# Substitutions at the interface of an antibody Fv and a cytochrome b5 domain protein

Target, a eukaryotic cytochrome b5 heme-binding domain-containing protein: MERRLGAVELSKYNGRDEAPIYISVKGVVYDCSAAAEFYGPGASYHVFAGKEVSRCLAKMLISDEEANAGWCNLTEEHREALDEWSAKYNEKYPVVGRFLPDDQFEERGAAMEP

Starting Fv: VH: EVQLQESGPSLVKPSQTLSLTCSVTGDSLKYPYWSWIRKFPGNKLEYMGYILFDEDTGYHPSLKSRISITRDTSKNQHYLQLSSVTTEDTATYYCANTYHGYWGEGTLVTVSA VL: DIVLTQSPATLSVTPGDSVSLSCRASQSIRRRLHWYQQKSHESPRLLIKNASTLESGIPSRFSGSGSGTDFTLSINSVETEDFGMYFCQQNLELLVTFGGGTKLEIK

The site combines target loop residues (Ser44, Tyr45, Met60, Leu61 and Ile62) with helical ones, including the aromatic Phe38, Tyr39 and Trp85, the acidic Glu77, Glu80 and Glu84, and the basic Lys88 and Lys92. All structures and changes in binding described here are computed, not measured.

Binder residues are marked VH or VL and numbered sequentially along each chain; unmarked residues belong to the target. Each variant is built on and compared with the reference, the best design up to that point.

## CDR-H3 and the light-chain loops

The first variant combines VH Tyr99→Phe with VL Arg32→Trp. The tyrosine rests on Met60, while the arginine lies against Glu77 and forms salt bridges with Glu80 and Glu84. With both substitutions installed, the Fv is predicted to be a far inferior binder. No reliable pose emerges. Removing a positive charge from an acidic surface is a plausible cause, but the lost tyrosine hydroxyl may also matter.

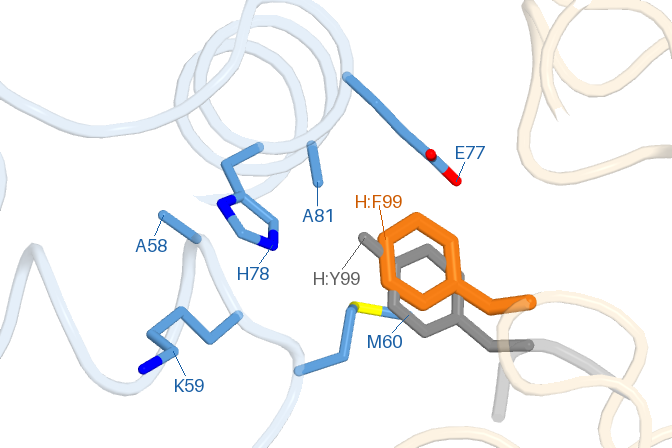
VH Tyr99→Phe near Met60, Glu77 and Ala81, with the old side chain in gray, the new one in orange and target residues in blue. The close-ups each come from a single predicted structure, whose polar contacts are dashed; the discussion ignores those that don't recur across predictions.

VL Leu94→Phe alters a CDR-L3 residue that has no stable contact with the target. The substitution is a predicted gain for binding, and the variant becomes the reference. The ring reaches Met60, Glu84, Trp85 and Lys88. This added burial appears to outweigh the loss of the VH Thr73–Ser44 hydrogen bond and the VL Arg32–Glu84 salt bridge.

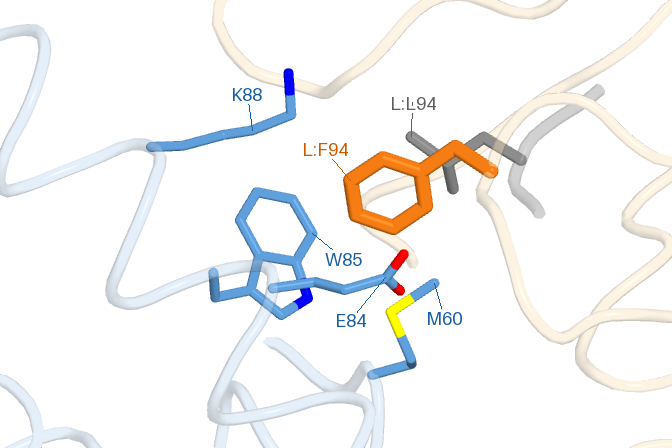
VL Leu94→Phe with Met60, Glu84, Trp85 and Lys88.

VL Glu93→Phe with VL Phe94→Leu moves the ring one position along, replacing a glutamate that only grazes Glu84 and giving up the packing at VL 94. Modelled binding shows a gain over the reference, and both substitutions are carried forward. VL Phe93 lies against Glu84, Trp85 and Lys88, while the restored leucine just brushes Met60 and Lys88. This arrangement probably benefits from keeping a ring on the helix while removing a negative charge beside Glu84.

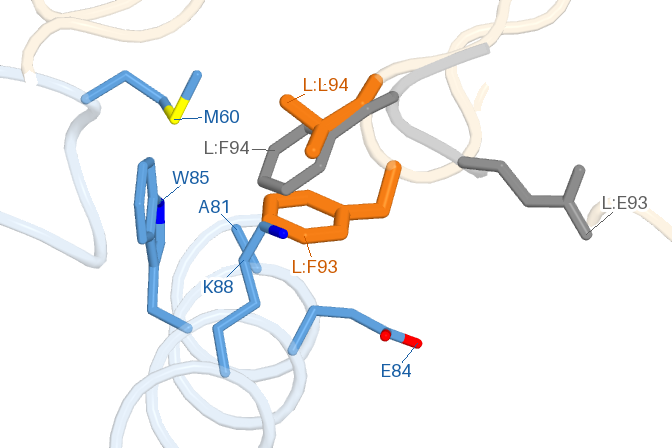
VL Glu93→Phe and VL Phe94→Leu with Met60, Glu84, Trp85 and Lys88.

## CDR-H1 and CDR-H2

VH Leu52→Pro and VH Glu55→Phe replace a leucine that contacts Trp85 and a glutamate that contacts Phe38, close to the like charge of Glu37. The predicted call for this pair is worse. The proline still meets Trp85, and the phenylalanine packs against Trp85, Lys88, Tyr89, Lys92 and Tyr93, but the VH Asp56–Lys88 salt bridge disappears. Proline may reshape the loop at a cost that the extra packing cannot repay, although neither substitution is tested alone.

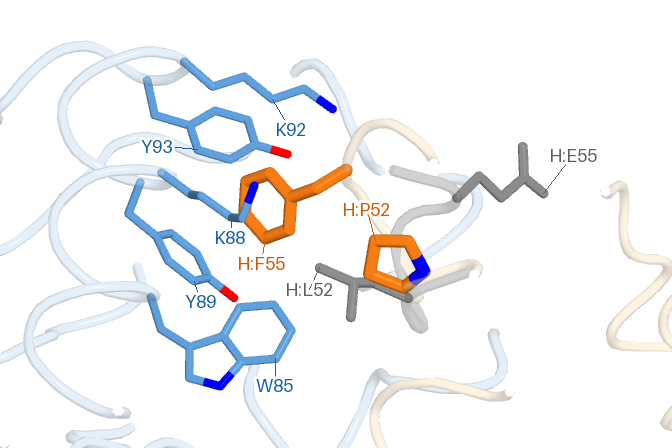
VH Leu52→Pro and VH Glu55→Phe near Trp85, Lys88, Tyr89, Lys92 and Tyr93, with the old binder superposed on the new pose.

The next variant carries VH Lys30→Trp and VH Asp56→Tyr. The lysine makes a backbone-to-backbone hydrogen bond with Ile62, and the aspartate pairs with Lys88. With these aromatics in place, the Fv is expected to bind far more weakly. The complex cannot be modelled with confidence. Lost charge pairing, added bulk or both could be responsible.

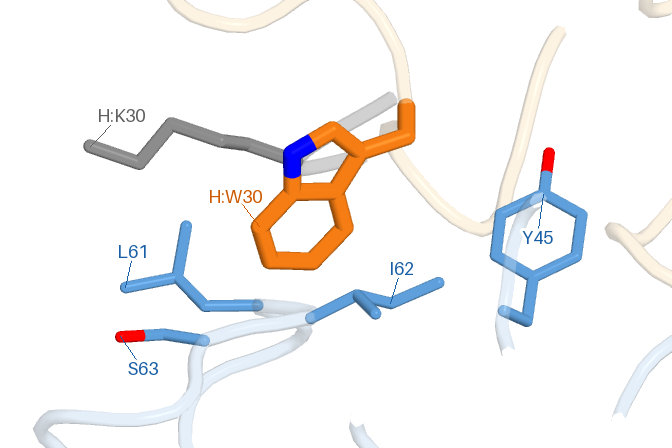
VH Lys30→Trp near Tyr45, Leu61 and Ile62, with the variant superposed on the earlier design's pose.

VH Tyr31→Val shortens a side chain that rests on Leu61. The substitution is a computed loss for binding. Valine leaves Leu61 and only skims Ile62; VH Asp56 switches from Lys88 to Lys92, and VH Lys30 pairs with Glu65. The new salt bridges apparently do not make up for uncovering Leu61.

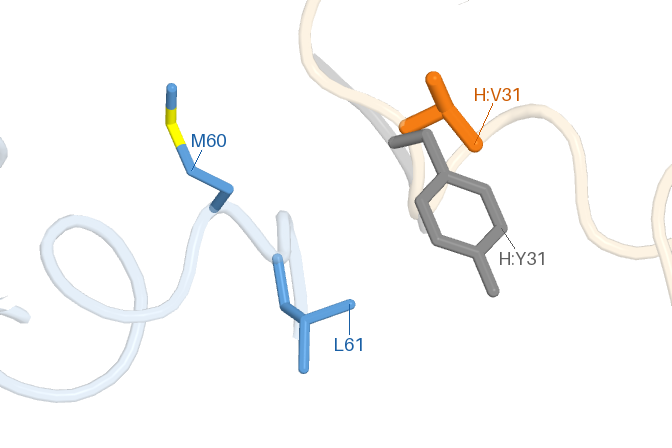
VH Tyr31→Val beside Met60 and Leu61.

VH Asp54→Gln and VL Arg32→Gln neutralize two charges. The aspartate contacts Phe38 and pairs with Lys92, while the arginine contacts Glu77 and pairs with Glu80. Predicted binding falls far below that of the reference. VH Gln54 hydrogen-bonds to Tyr39, Tyr89, Lys92 and Tyr93, VL Gln32 retains only the Glu77 contact, and VH Asp56 again moves from Lys88 to Lys92. Neutral hydrogen bonds seem a poor exchange for the salt bridges, though the cost cannot be divided between the positions.

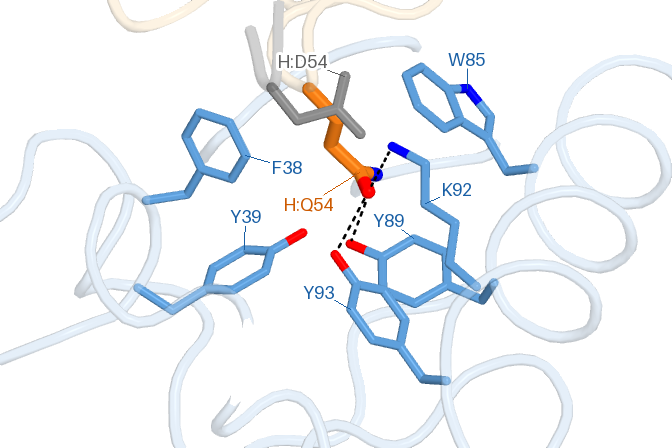
VH Asp54→Gln among Phe38, Tyr39, Tyr89, Lys92 and Tyr93.

VH Pro32→Ala removes a ring that sits against Met60, Ile62 and Trp85. The computed verdict is weaker binding. Alanine keeps Met60 and Ile62 and gains a backbone hydrogen bond to Met60, but it no longer reaches Trp85. Proline probably contributes both a close fit and a stiffer loop.

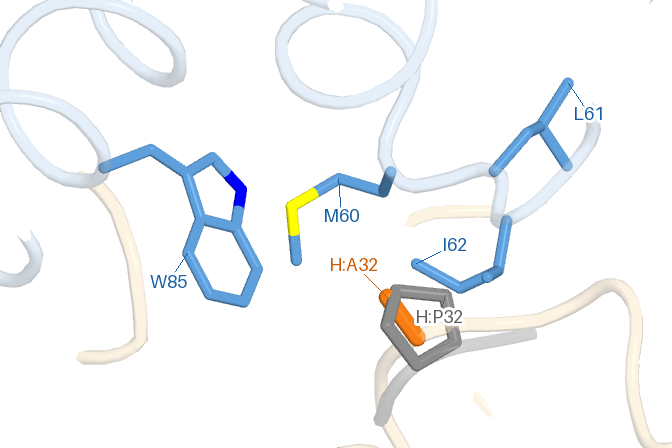
VH Pro32→Ala with Met60, Leu61, Ile62 and Trp85.

VH Phe53→Met accompanies VH Asp54→Ile. The phenylalanine nestles among Tyr39, Tyr45, Ile62 and Trp85, and the aspartate engages Phe38 and Lys92. So substituted, the Fv is predicted to be a much poorer binder. Methionine retains only Tyr45 and Ile62, and isoleucine touches Trp85 but cannot form a salt bridge. A less well filled aromatic pocket and the lost charge are both likely contributors.

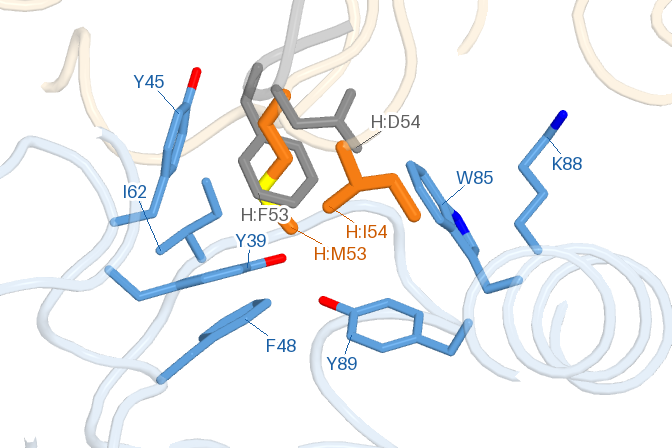
VH Phe53→Met and VH Asp54→Ile near Tyr39, Tyr45, Ile62 and Trp85.

## The Tyr45 loop and the charged helical face

VH Leu29→Ser and VH Tyr99→Asp put small polar residues in place of a leucine on Ser44 and Tyr45 and a tyrosine on Met60. The pair is a predicted loss for binding. Serine makes only glancing contact with Ser44, Tyr45 and Ile62. Aspartate still touches Met60, but a carboxylate is a poor partner for methionine, so either substitution could weaken nonpolar packing.

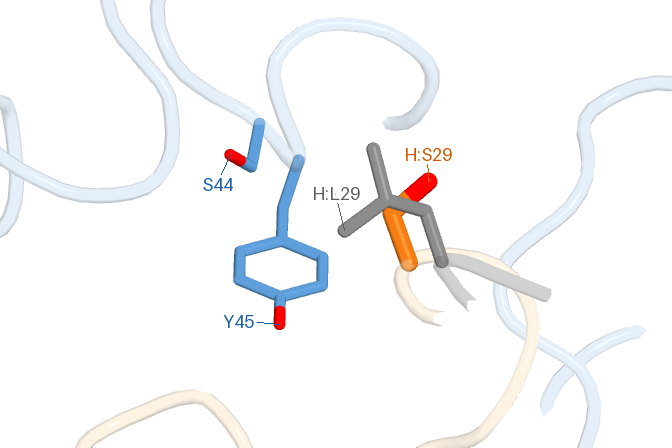
VH Leu29→Ser beside Ser44 and Tyr45.

VH Phe53→Ile with VL Phe93→Thr replaces the ring in the Tyr39, Tyr45, Ile62 and Trp85 pocket and the ring on Glu84, Trp85 and Lys88. Modelled binding shows a large loss relative to the reference. Isoleucine keeps only Tyr39 and Tyr45, and threonine makes no lasting contact. Both positions let go of Trp85, which may account for the size of the drop.

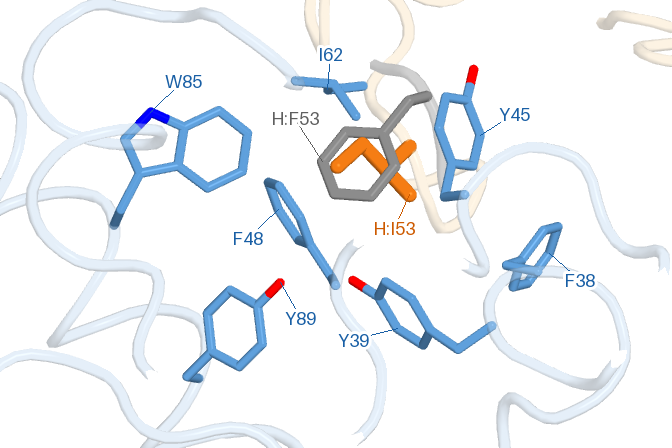
VH Phe53→Ile among Tyr39, Tyr45, Ile62 and Trp85.

VL Asn50→Ser shortens a CDR-L2 residue that lies against Glu77. The prediction is essentially no difference, and the reference stands. Serine hydrogen-bonds to Glu77, suggesting that either small polar side chain suits this position.

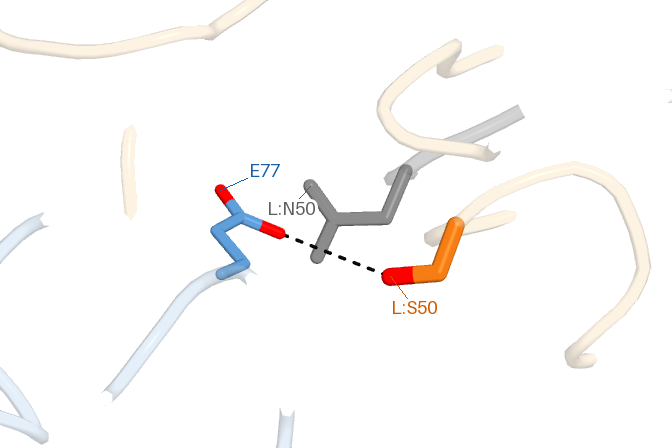
VL Asn50→Ser beside Glu77.

VH Leu29→Gly, on its own, removes the side chain that covers Ser44 and Tyr45. With glycine installed, the Fv is expected to be an inferior binder. Only faint contact with Tyr45 and Ile62 remains. Together with the serine variant, this suggests that the position needs nonpolar bulk, though glycine may also loosen the loop.

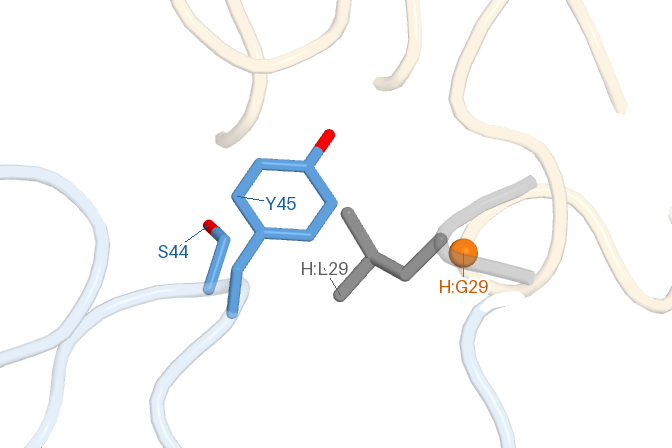
VH Leu29→Gly beside Ser44 and Tyr45.

VH Asp56→Leu replaces the salt-bridge partner of Lys88 with a nonpolar residue of similar size. The substitution is a large predicted loss for binding. Leucine lies against Lys88 without balancing its charge, and contacts lapse as far away as VH Leu29–Tyr45 and VL Asn50–Glu77. The charge pair appears to help seat the whole Fv, consistent with the earlier variant containing VH Tyr56.

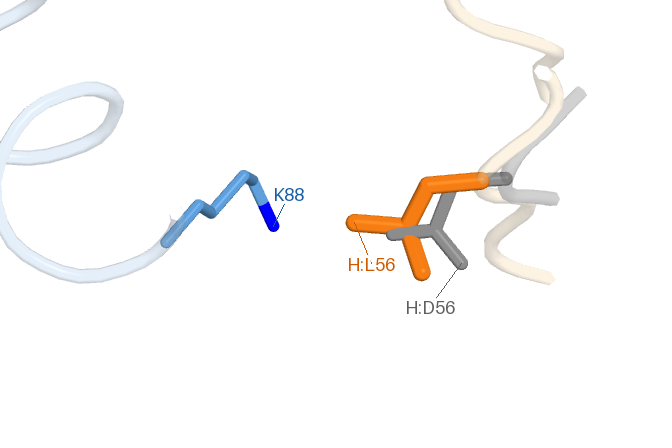
VH Asp56→Leu beside Lys88.

## Around Met60, Trp85 and Glu80

VH Pro32→Ile and VH Tyr33→Trp enlarge adjacent residues. Both originals touch Met60, and the proline also meets Ile62 and Trp85. Computed binding is far weaker than that of the reference. Isoleucine keeps the proline's partners and adds Leu57, Leu61 and a backbone hydrogen bond to Met60, while tryptophan stays on Met60. The contacts do not explain the loss; crowding or altered loop geometry might.

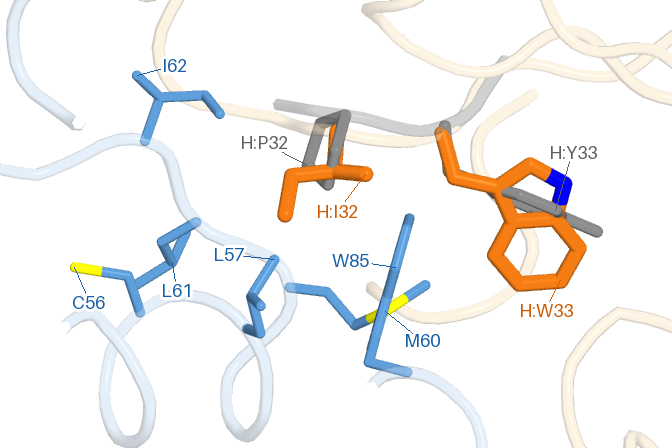
VH Pro32→Ile and VH Tyr33→Trp near Leu57, Met60, Leu61, Ile62 and Trp85.

VL Arg30→Ser removes a CDR-L1 side chain that lies against Glu80 and forms a salt bridge with it. The predicted call is parity, so the substitution is not retained. Serine hydrogen-bonds to Glu80, and VL Arg32, already paired with that glutamate, now packs against it too. The neighboring arginine probably makes this charge dispensable.

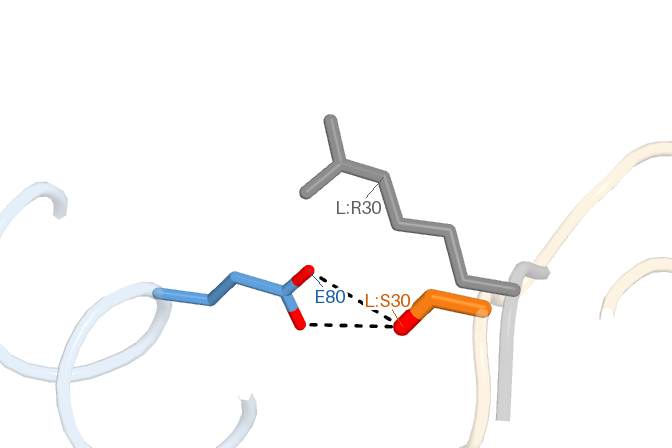
VL Arg30→Ser beside Glu80.

VH Leu52→Phe enlarges a residue that rests on Trp85. With phenylalanine here, the Fv is modelled as a far inferior binder. The ring touches Met60 as well as Trp85, but VH Leu29 loses Tyr45. The larger side chain may push the heavy-chain loops out of their fit.

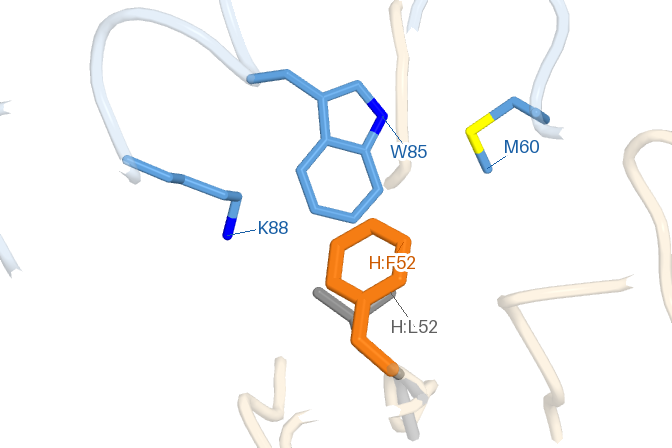
VH Leu52→Phe with Met60, Trp85 and Lys88.

VH Pro32→Lys puts a long, charged side chain where proline meets Met60, Ile62 and Trp85. The substitution is a large loss for predicted binding. No dependable pose is obtained. Burying a charge among these nonpolar residues is probably costly, and the loop also loses the proline's rigidity, as in the alanine and isoleucine variants.

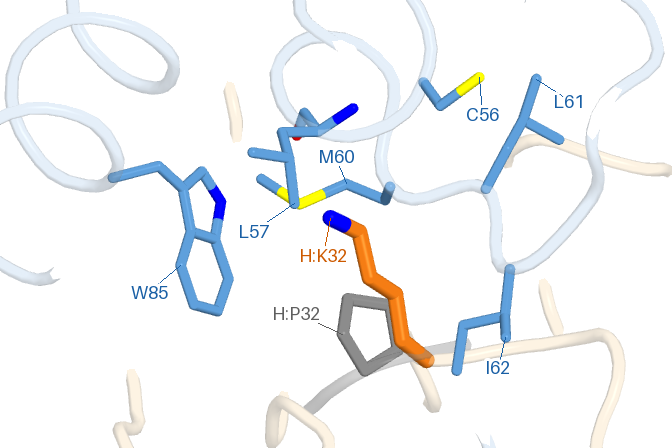
VH Pro32→Lys near Leu57, Met60, Leu61, Ile62 and Trp85.

## The final design

The best design overall is the variant from VL Glu93→Phe and VL Phe94→Leu: VH: EVQLQESGPSLVKPSQTLSLTCSVTGDSLKYPYWSWIRKFPGNKLEYMGYILFDEDTGYHPSLKSRISITRDTSKNQHYLQLSSVTTEDTATYYCANTYHGYWGEGTLVTVSA VL: DIVLTQSPATLSVTPGDSVSLSCRASQSIRRRLHWYQQKSHESPRLLIKNASTLESGIPSRFSGSGSGTDFTLSINSVETEDFGMYFCQQNLFLLVTFGGGTKLEIK

Because VL 94 returns to leucine, VL Glu93→Phe is the only difference from the starting Fv. That substitution alone gives far better predicted binding, with a confidently modelled interface.

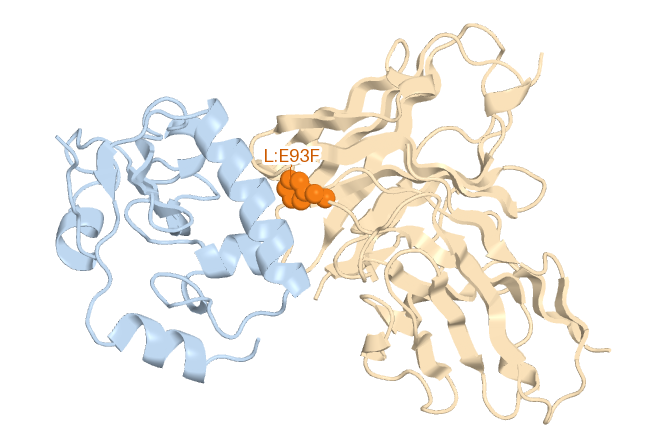
The final complex, with the target in pale blue, the binder in pale orange and the side chain that differs from the start, VL Phe93, as orange spheres.

## What the target wants from a binder

The predictions favor a closely fitted nonpolar core around Met60, Ile62 and Trp85. A CDR-L3 phenylalanine should cover Glu84, Trp85 and Lys88, preferably from VL 93. The core also favors proline at VH 32, leucine rather than a larger ring at VH 52, leucine at VH 29 against Tyr45, and tyrosine at VH 31 against Leu61. Keeping VH Phe53 in its aromatic pocket and VH Tyr99 on Met60 is favored too, although both are only changed alongside other residues.

Around this core, the predictions favor complementary charge, most clearly VH Asp56 opposite Lys88. Paired substitutions suggest the same for VH Asp54 opposite Lys92 and VL Arg32 opposite Glu80. VL 30 and VL 50 each tolerate serine.

The changes to avoid are shrinking the residues that cover the target's loops, adding bulk or charge to the core, and trading the heavy-chain aspartates for neutral residues. Extra contacts alone are a poor guide, since several variants gain them and still lose predicted binding.